# Antibody variants against a Chryseobacterium GIY-YIG nuclease family protein

The target is a GIY-YIG nuclease family protein from Chryseobacterium, or possibly one domain of it. The site lies along a largely hydrophobic β-strand and takes in neighbouring loops and helices.

Target sequence: MCFCYILYSKSLDKYYVGSSCEDLQERLRKHLSNHKGYTSKTKDWIIVYFEEFPDKSSAYKRELQIKSWKSKIKILGLLKNSTG

The binder is an antibody Fv, which starts as: VH: EVQLLESGGGLVQPGGSLRLSCAASGFTSNYHVMSWVRQAPGKGLEWVSSIFTRVGVAYYADSVKGRFTISRDNSKNTLYLQMNSLRAEDTAVYYCARLKKKYSPLHNPLDVWGQGTTVTVSS VL: QAVLTQPASLSASPGASASLTCTLRSGISVGNYFIYWYQQKPGSPPQYLLRYDSDSDKQQGSGVPSRFSGSKDASANAGILLISGLQSEDEADYYCMITDGSDNVFGGGTKLTVL

This is the structural model for those sequences.
Amino acid sequence: MCFCYILYSKSLDKYYVGSSCEDLQERLRKHLSNHKGYTSKTKDWIIVYFEEFPDKSSAYKRELQIKSWKSKIKILGLLKNSTG
Amino acid sequence: EVQLLESGGGLVQPGGSLRLSCAASGFTSNYHVMSWVRQAPGKGLEWVSSIFTRVGVAYYADSVKGRFTISRDNSKNTLYLQMNSLRAEDTAVYYCARLKKKYSPLHNPLDVWGQGTTVTVSS
Amino acid sequence: QAVLTQPASLSASPGASASLTCTLRSGISVGNYFIYWYQQKPGSPPQYLLRYDSDSDKQQGSGVPSRFSGSKDASANAGILLISGLQSEDEADYYCMITDGSDNVFGGGTKLTVL
Repeated sequence: MCFCYILYSKSLDKYYVGSSCEDLQERLRKHLSNHKGYTSKTKDWIIVYFEEFPDKSSAYKRELQIKSWKSKIKILGLLKNSTG
Repeated sequence: EVQLLESGGGLVQPGGSLRLSCAASGFTSNYHVMSWVRQAPGKGLEWVSSIFTRVGVAYYADSVKGRFTISRDNSKNTLYLQMNSLRAEDTAVYYCARLKKKYSPLHNPLDVWGQGTTVTVSS
Repeated sequence: QAVLTQPASLSASPGASASLTCTLRSGISVGNYFIYWYQQKPGSPPQYLLRYDSDSDKQQGSGVPSRFSGSKDASANAGILLISGLQSEDEADYYCMITDGSDNVFGGGTKLTVL
């Protein structure tokens, strides 16, 4: 089971999009402990959204799709419009 | 029909422990964010904890961090709240609640609530 | 200070309208949050009423009458629950909520009395 996920930093007011096939708690822990990369700027990242995929390539395709929006507004729309 | 049923409330002394359960029926809770919300007598609602039941990622109010642990057993469709080091101010009705949308971020409503279970912390 | 502030009580006559406010603290803007509203009658759990972000992004809870509506007053930094055509059954406590990071944050609630 793989995931495409979105992190949010309240202090930066920014989103980060990633994908992984590892446990999401462990993946978040690595983001918070990593001294390099985009998420290393702060320690207040939280998971605010995820989608499940059967394999890594489909999760990664979704990550690239969301990143291609280059739009905080479109990401926020995804979070706001995930109602049933 | 979609239902949540809390149990495990009771009278405990300060410093004691109690475990609450919330049985879900009519839906599969492991695709939802599930929450505990409490209400002290004559007071308003206070969010306690939430869990992404599918992946086990949990968040807590500052007032309960380090004392309360939210968990679930997806095979039993059941949510738990382990409450340790209980204080008088933890006295409340404890509600189990569901976020409306599957795989939903924290930006969705609590659309299904249980009837609550009462915890009284008193000497 | 409190993240969300609601007046403790409000009274209105049957058939009138009631406007319930939910004011965000300084440092955060109502424009950046969905405002959720819940109704609670004595002895019962809360019920979801509606959420509001904008006229193009709002949601009525299941079975909630259209006389319940949401809005925002940007100048007051507040969410608003409007209840028109008040009925005696609308007498209840009303809570607003936002999501602030990983936290769900409730207002203190408003007791609406219909006289």

All structures and changes in binding described here come from computation, not measurement. Antibody residues carry H: for the heavy chain or L: for the light chain, and target residues have no prefix. Numbering is sequential along each chain. Each design is built on and compared with the best one so far, called the current lead.

## The central strand and its borders

Q: In CDR-H2, H:Phe52 rests on Ile47 and Phe50, and H:Val57 on Gln25 and Ile47. In CDR-L3, L:Ser102 touches Ile46. How should a design with H:Phe52Tyr, H:Val57Ile and L:Ser102Arg rank against the start?

A: Below it in predicted binding, so the start remains the lead. The variant has no reliably modelled pose. All three side chains grow, which makes crowding plausible, but no single mutation can be blamed.

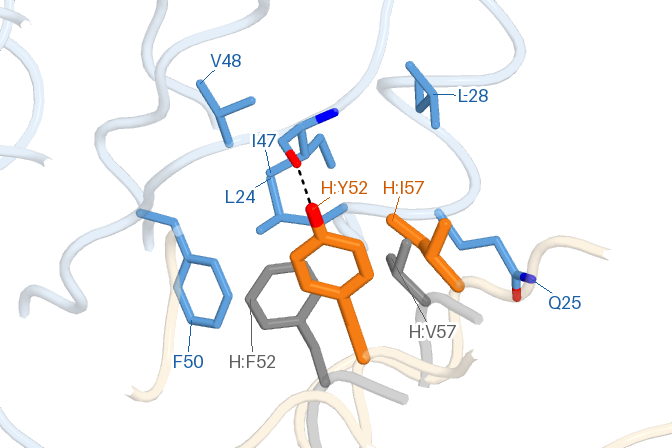
H:Val57Ile and H:Phe52Tyr near Gln25, Ile47 and Phe50, with old side chains gray, new ones orange and target residues blue. Dashes in these pictures mark polar contacts in a single prediction; some don't hold up in repeat predictions, and the text doesn't count them.

Q: The framework residue L:Arg51 only grazes Lys80 and Asn81. Would L:Arg51Tyr count as affinity maturation?

A: No, it erodes predicted affinity and is dropped. The antibody's placement becomes uncertain, and the arginine's faint contacts do not explain the loss.

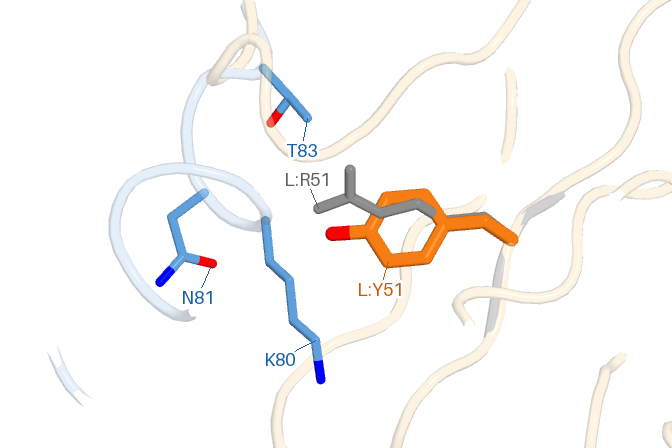
L:Arg51Tyr overlaid on the earlier design's pose, beside Lys80, Asn81 and Thr83.

Q: H:Pro105 in CDR-H3 lies against Val48 of the strand. Does the antibody attach better after H:Pro105Leu?

A: Yes, it is predicted to attach far better, and this becomes the current lead. Leucine keeps the contact and adds a backbone-to-backbone hydrogen bond with Val48. H:Tyr103 gains a similar bond with Phe50, while H:Lys101 reaches Lys80 and H:Leu106 reaches Tyr8. Proline lacks an amide hydrogen and restricts the backbone, so replacing it probably lets the loop pair with the strand's edge.

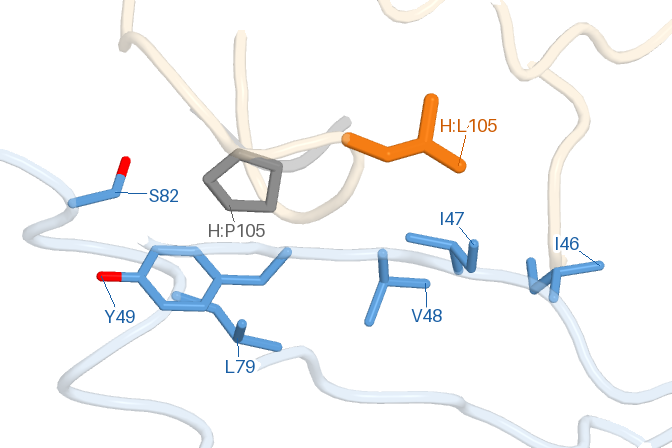
H:Pro105Leu beside Ile47, Val48, Tyr49 and Leu79.

Q: H:Tyr59 in CDR-H2 leans on Ile46 and hydrogen-bonds to the backbone of Ile47. Where does H:Tyr59Val rank against the current lead?

A: Far below it in predicted binding, with no dependable pose. Valine is short and has no hydroxyl, so it probably loses both the hydrogen bond and much of the packing.

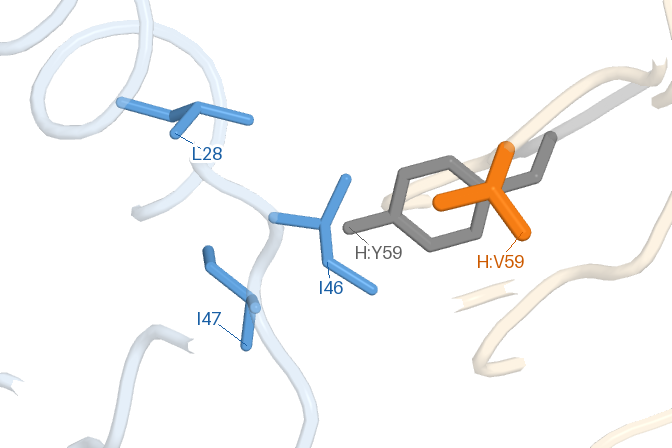
H:Tyr59Val with Leu28, Ile46 and Ile47.

Q: H:Arg54 in CDR-H2 lies against Phe50 and forms a salt bridge with Glu52. Is H:Arg54Ile an affinity-maturing mutation?

A: No, computed affinity falls. Isoleucine still touches Phe50 but no longer engages Glu52. The position seems to suit a side chain that offers both a hydrocarbon stem to the ring and a positive tip to the acid.

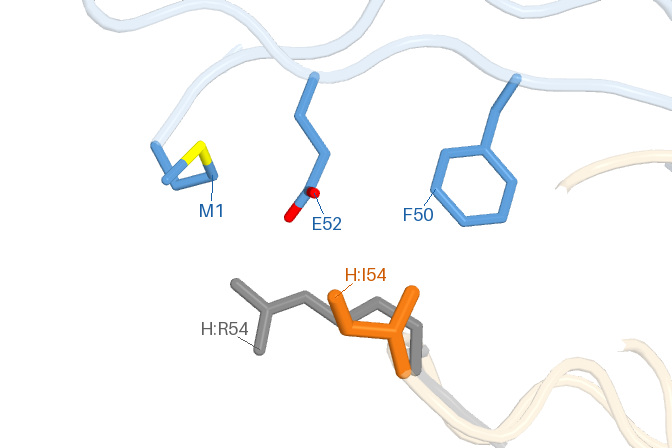
H:Arg54Ile near Met1, Phe50 and Glu52.

Q: In the current lead, H:Phe52 sits against Ile47, Val48 and Phe50. Does H:Phe52Tyr alone make the antibody attach better?

A: No, it is predicted to attach less well. Tyrosine keeps those contacts and adds hydrogen bonds to the backbone of Ile47 and Val48, so the contacts do not explain the result. Burying a hydroxyl there may cost more than its bonds repay.

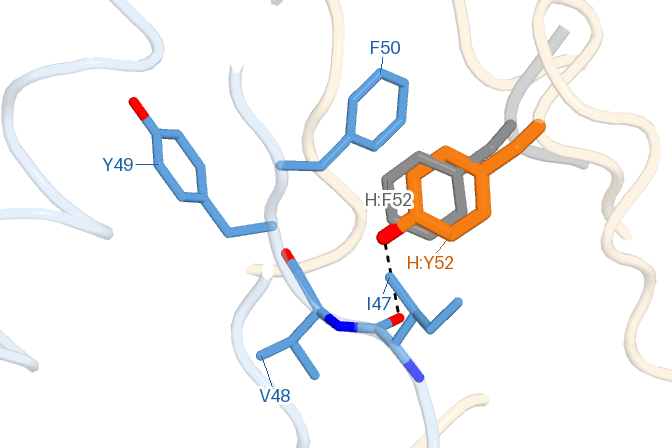
H:Phe52Tyr against the strand from Ile47 to Phe50.

Q: H:Arg54 meets Phe50 and Glu52, H:Val55 nestles among Phe3, Leu24 and Phe50, and H:Lys101 touches Lys80. How does a design with H:Arg54Lys, H:Val55Ile and H:Lys101Thr rank?

A: Level with the current lead in predicted binding, so it is not kept. Lysine preserves the salt bridge, isoleucine adds Ile47, threonine adds Ser82, and H:Ser104 now meets Leu79. The mutations may each be neutral, or their effects may cancel.

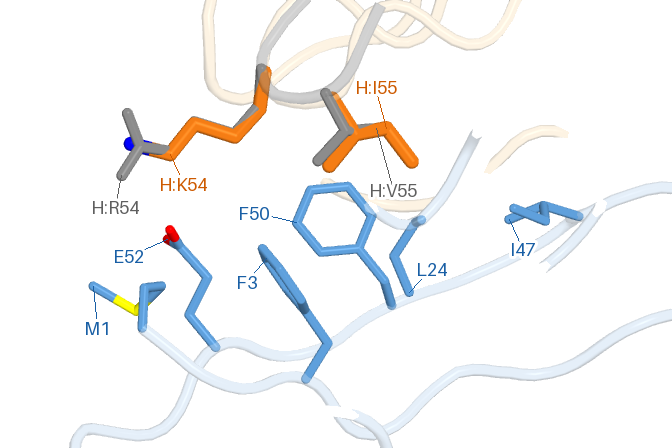
H:Val55Ile and H:Arg54Lys among Phe3, Leu24, Ile47, Phe50 and Glu52.

## The flanks at Lys10 and Lys80

Q: L:Gly101 in CDR-L3 makes only glancing contact with Lys10 and Ile46. Would L:Gly101Tyr mature affinity?

A: No, predicted affinity stays flat and the lead is unchanged. Tyrosine spreads over Tyr8, Lys10, Asp44 and Ile46 and hydrogen-bonds to the Asp44 backbone. However, packing is lost between H:Tyr103 and Tyr49, H:Leu106 and Tyr8, and L:Asp100 and Lys10, which may offset the additions.

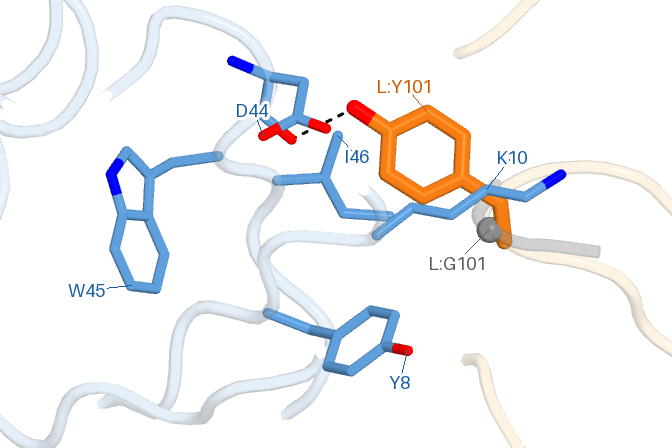
L:Gly101Tyr with Tyr8, Lys10, Asp44 and Ile46.

Q: H:Lys101 touches Lys80, H:Tyr103 lies on Tyr49 and Phe50 while pairing with the latter's backbone, and L:Gly101 skims Lys10 and Ile46. Does the antibody attach better with H:Lys101Asn, H:Tyr103Leu and L:Gly101Tyr together?

A: Yes, modelled binding improves, and all three enter the current lead. Asparagine hydrogen-bonds to the Lys80 backbone and touches Ser82. Leucine keeps the pairing with Phe50 and reaches Gly84, while H:Lys102 gains Thr83. Tyrosine sits as it did alone, again at the expense of L:Asp100 packing on Lys10. Since it was neutral alone, the gain probably involves one or both heavy-chain mutations, perhaps by fitting CDR-H3 to the target's tail.

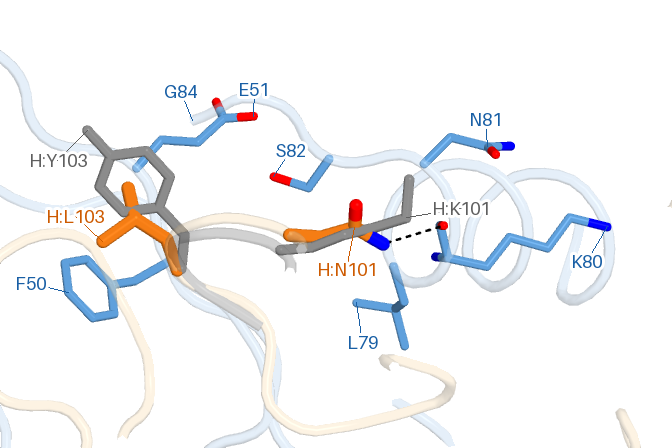
H:Tyr103Leu and H:Lys101Asn near Phe50, Lys80, Ser82 and Gly84.

Q: L:Phe34 in CDR-L1 rests against Lys80. How should L:Phe34Asp rank against the current lead?

A: Above it in predicted binding, and the mutation is carried forward. Aspartate forms a salt bridge with Lys80, and L:Asp53 gains one too, although H:Leu106 loses touch with Leu79. The lysine's positive charge is apparently better served by a carboxylate than by an aromatic ring.

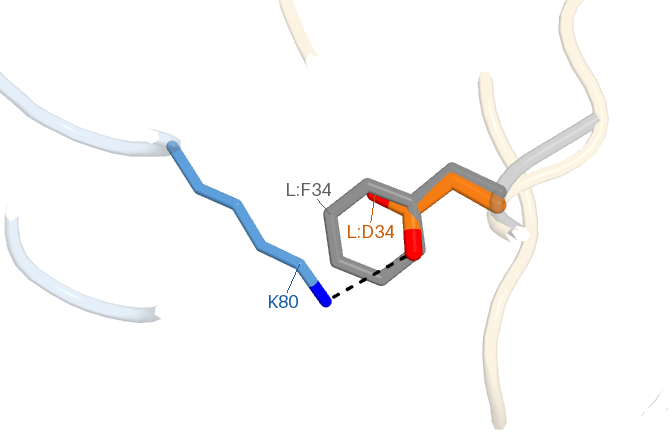
L:Phe34Asp beside Lys80.

## The surface around Ile46 and Val48

Q: H:Tyr31 in CDR-H1 just brushes Glu52, H:Phe52 covers Ile47, Val48 and Phe50, and L:Ser102 now only grazes Ile46. Would H:Tyr31Ile, H:Phe52Asn and L:Ser102Glu together mature affinity?

A: No, predicted affinity drops sharply, and no clear binding arrangement emerges. Loss of the H:Phe52 ring is the likeliest cause, since the other two positions hardly meet the target, but this design does not isolate it.

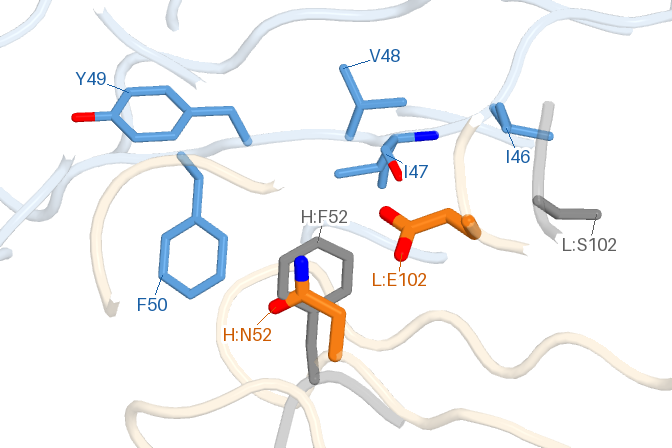
H:Phe52Asn and L:Ser102Glu overlaid on the earlier design's pose, along Ile46 to Phe50.

Q: H:Arg54 engages Phe50 and Glu52, H:Tyr59 holds Ile46 and the Ile47 backbone, and H:Leu106 contacts Tyr8 and Val48. Is attachment better after H:Arg54His, H:Tyr59Met and H:Leu106Trp?

A: No, it is predicted to be much weaker, and the pose is too uncertain to read. Histidine is mostly uncharged, methionine lacks a hydroxyl, and tryptophan needs more room than leucine. Any of these could contribute.

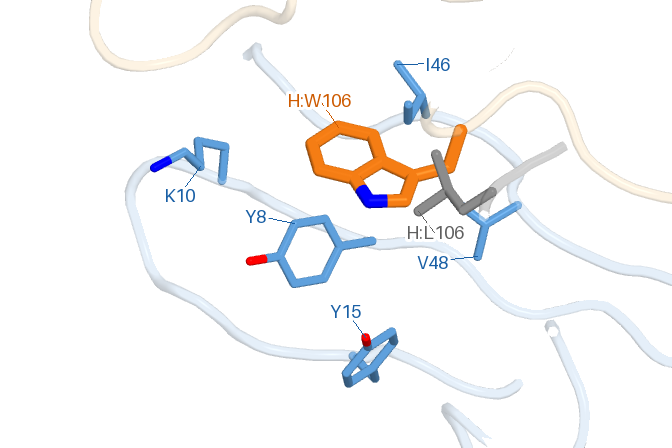
H:Leu106Trp among Tyr8, Tyr15, Ile46 and Val48.

Q: L:Tyr101 covers Tyr8, Lys10, Asp44 and Ile46 and bonds to the Asp44 backbone. Where does the reversal L:Tyr101Gly rank?

A: Level with the current lead in computed binding, so tyrosine stays. Glycine makes only faint contacts, while L:Asp100 settles back against Lys10. The swap is neutral in both directions, suggesting that this ring adds little net benefit despite the surface it covers.

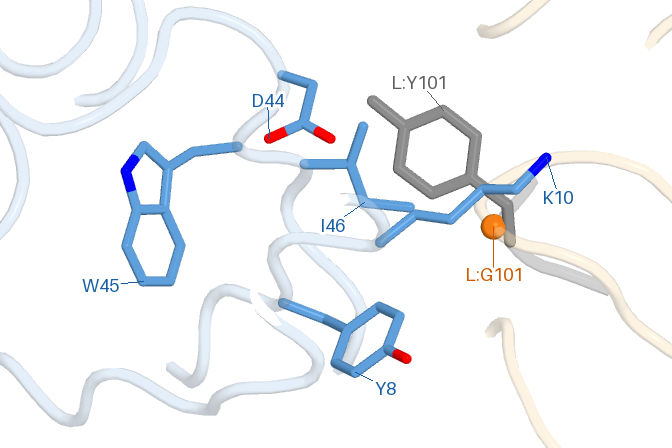
L:Tyr101Gly near Tyr8, Lys10, Asp44 and Ile46.

Q: H:Phe52 contacts Ile47, Val48 and Phe50. Would H:Phe52Gly be an affinity-maturing mutation?

A: No, it severely erodes predicted affinity, and the antibody cannot be placed with confidence. Removing the ring probably leaves a gap over the hydrophobic strand and may also loosen CDR-H2.

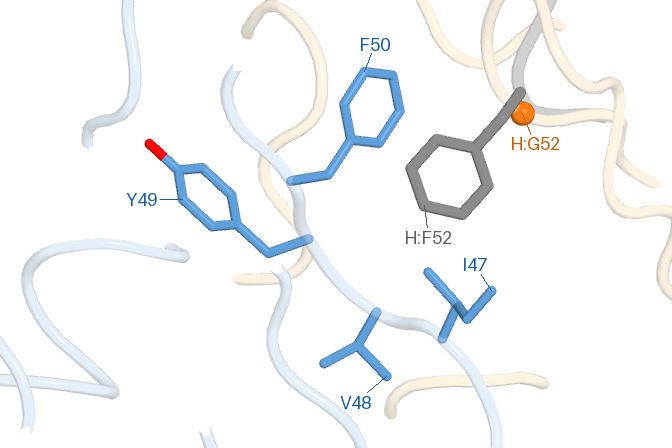
H:Phe52Gly overlaid on the earlier design's pose, beside Ile47 to Phe50.

## The C-terminal helix and the rim

Q: H:Ser104 in CDR-H3 touches Leu79 and hydrogen-bonds to its backbone. Does the antibody attach better after H:Ser104Phe?

A: No, it is expected to attach far less well. Phenylalanine contacts Tyr49, Leu78, Leu79 and Asn81, but the serine's hydrogen bond disappears, as do those from H:Asn101 to Lys80 and from H:Lys102 to Ser82. The bulky ring probably pries the loop away from the helix end and tail.

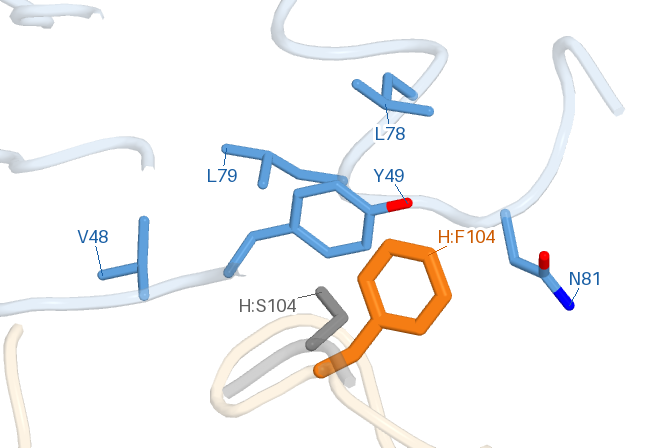
H:Ser104Phe among Tyr49, Leu78, Leu79 and Asn81.

Q: L:Asp53 in CDR-L2 forms a salt bridge with Lys80. How does L:Asp53Tyr rank against the current lead?

A: About level in predicted binding, and it is not adopted. Tyrosine scarcely reaches Lys80. The lost bridge may be dispensable because L:Asp34 is still there to partner the lysine.

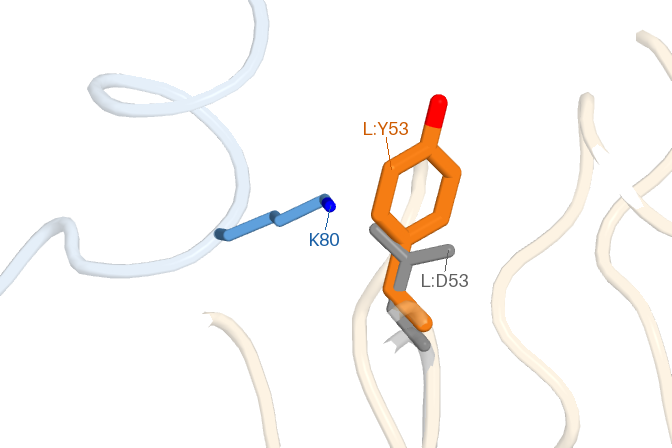
L:Asp53Tyr beside Lys80.

Q: H:Arg54 meets Phe50 and Glu52, H:Val57 touches Gln25 and Ile47, and L:Tyr101 covers Tyr8, Lys10, Asp44 and Ile46. Do H:Arg54Lys, H:Val57Trp and L:Tyr101Trp mature affinity?

A: No, computed affinity falls steeply. H:Lys54 and L:Trp101 reproduce the old contacts. H:Trp57 extends to Leu24 and Phe50, but H:Val55 loses Leu24 and the H:Gly56 backbone loses its hydrogen bond to Gln25. Crowding by H:Trp57 is a plausible cause, though that mutation is not tested alone.

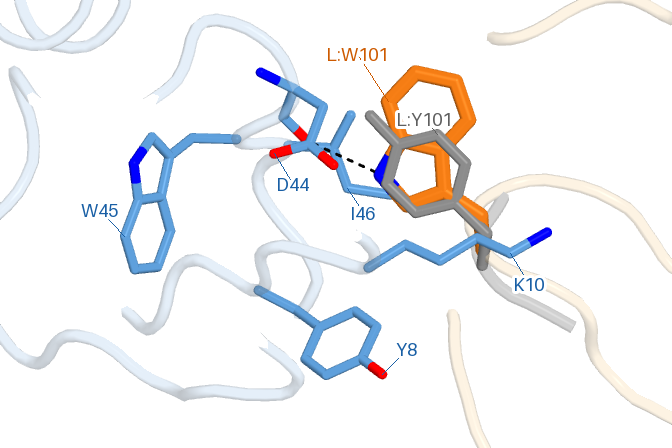
L:Tyr101Trp with Tyr8, Lys10, Asp44 and Ile46.

Q: L:Ser102 lightly brushes Ile46. Does L:Ser102Pro make the antibody attach better?

A: No, it is predicted to attach about as before, and serine stays. Proline makes no lasting contact with the target, and there is probably little to lose at this edge.

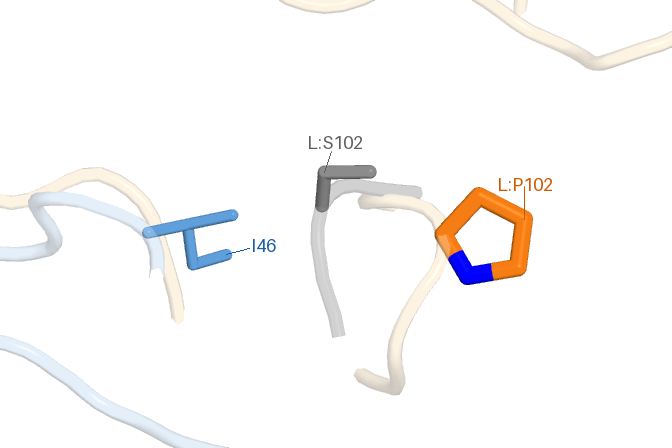
L:Ser102Pro near Ile46.

## The whole interface

The best design overall carries H:Lys101Asn, H:Tyr103Leu, H:Pro105Leu, L:Phe34Asp and L:Gly101Tyr. It is predicted to bind far better than the start, and its interface is modelled with confidence.

Its sequence is: VH: EVQLLESGGGLVQPGGSLRLSCAASGFTSNYHVMSWVRQAPGKGLEWVSSIFTRVGVAYYADSVKGRFTISRDNSKNTLYLQMNSLRAEDTAVYYCARLKNKLSLLHNPLDVWGQGTTVTVSS VL: QAVLTQPASLSASPGASASLTCTLRSGISVGNYDIYWYQQKPGSPPQYLLRYDSDSDKQQGSGVPSRFSGSKDASANAGILLISGLQSEDEADYYCMITDYSDNVFGGGTKLTVL

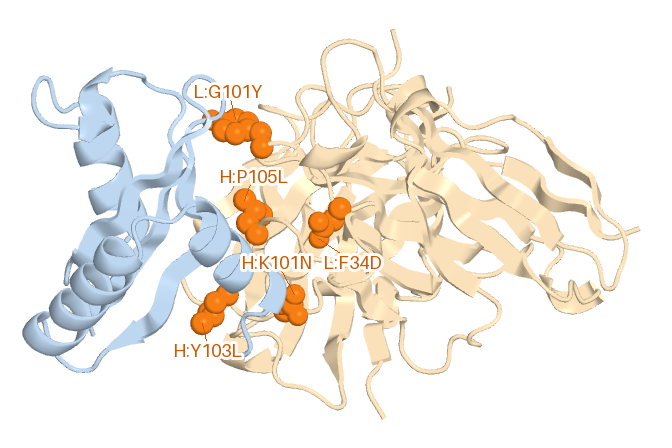
The whole final complex, with the target pale blue, the antibody pale orange and side chains that differ from the start as orange spheres.

Above all, the predictions favor a CDR-H3 that pairs its backbone with Val48 and Phe50. That calls for leucine over proline at H:105, along with a small hydrogen-bonding serine at H:104 facing Leu79. H:Asn101 and H:Leu103 fit beside the helix end and tail, though their support comes only from a combined design.

In CDR-H2, the predictions favor phenylalanine at H:52 over the hydrophobic strand, tyrosine at H:59 to reach the Ile47 backbone, and a long positive side chain at H:54 for Glu52. On the light chain, they favor aspartate at L:34 opposite Lys80. They also prefer L:Arg51 to tyrosine, even though the arginine ends up near that lysine's like charge. L:53, L:101 and L:102 tolerate the single mutations tried.

The changes to avoid, by these predictions, are removing or hydroxylating the H:Phe52 ring, shortening H:Tyr59, losing the charge at H:54, and adding bulk at H:104 or possibly H:57. Extra side-chain contact is a poor trade here when it costs hydrogen bonds to the backbone.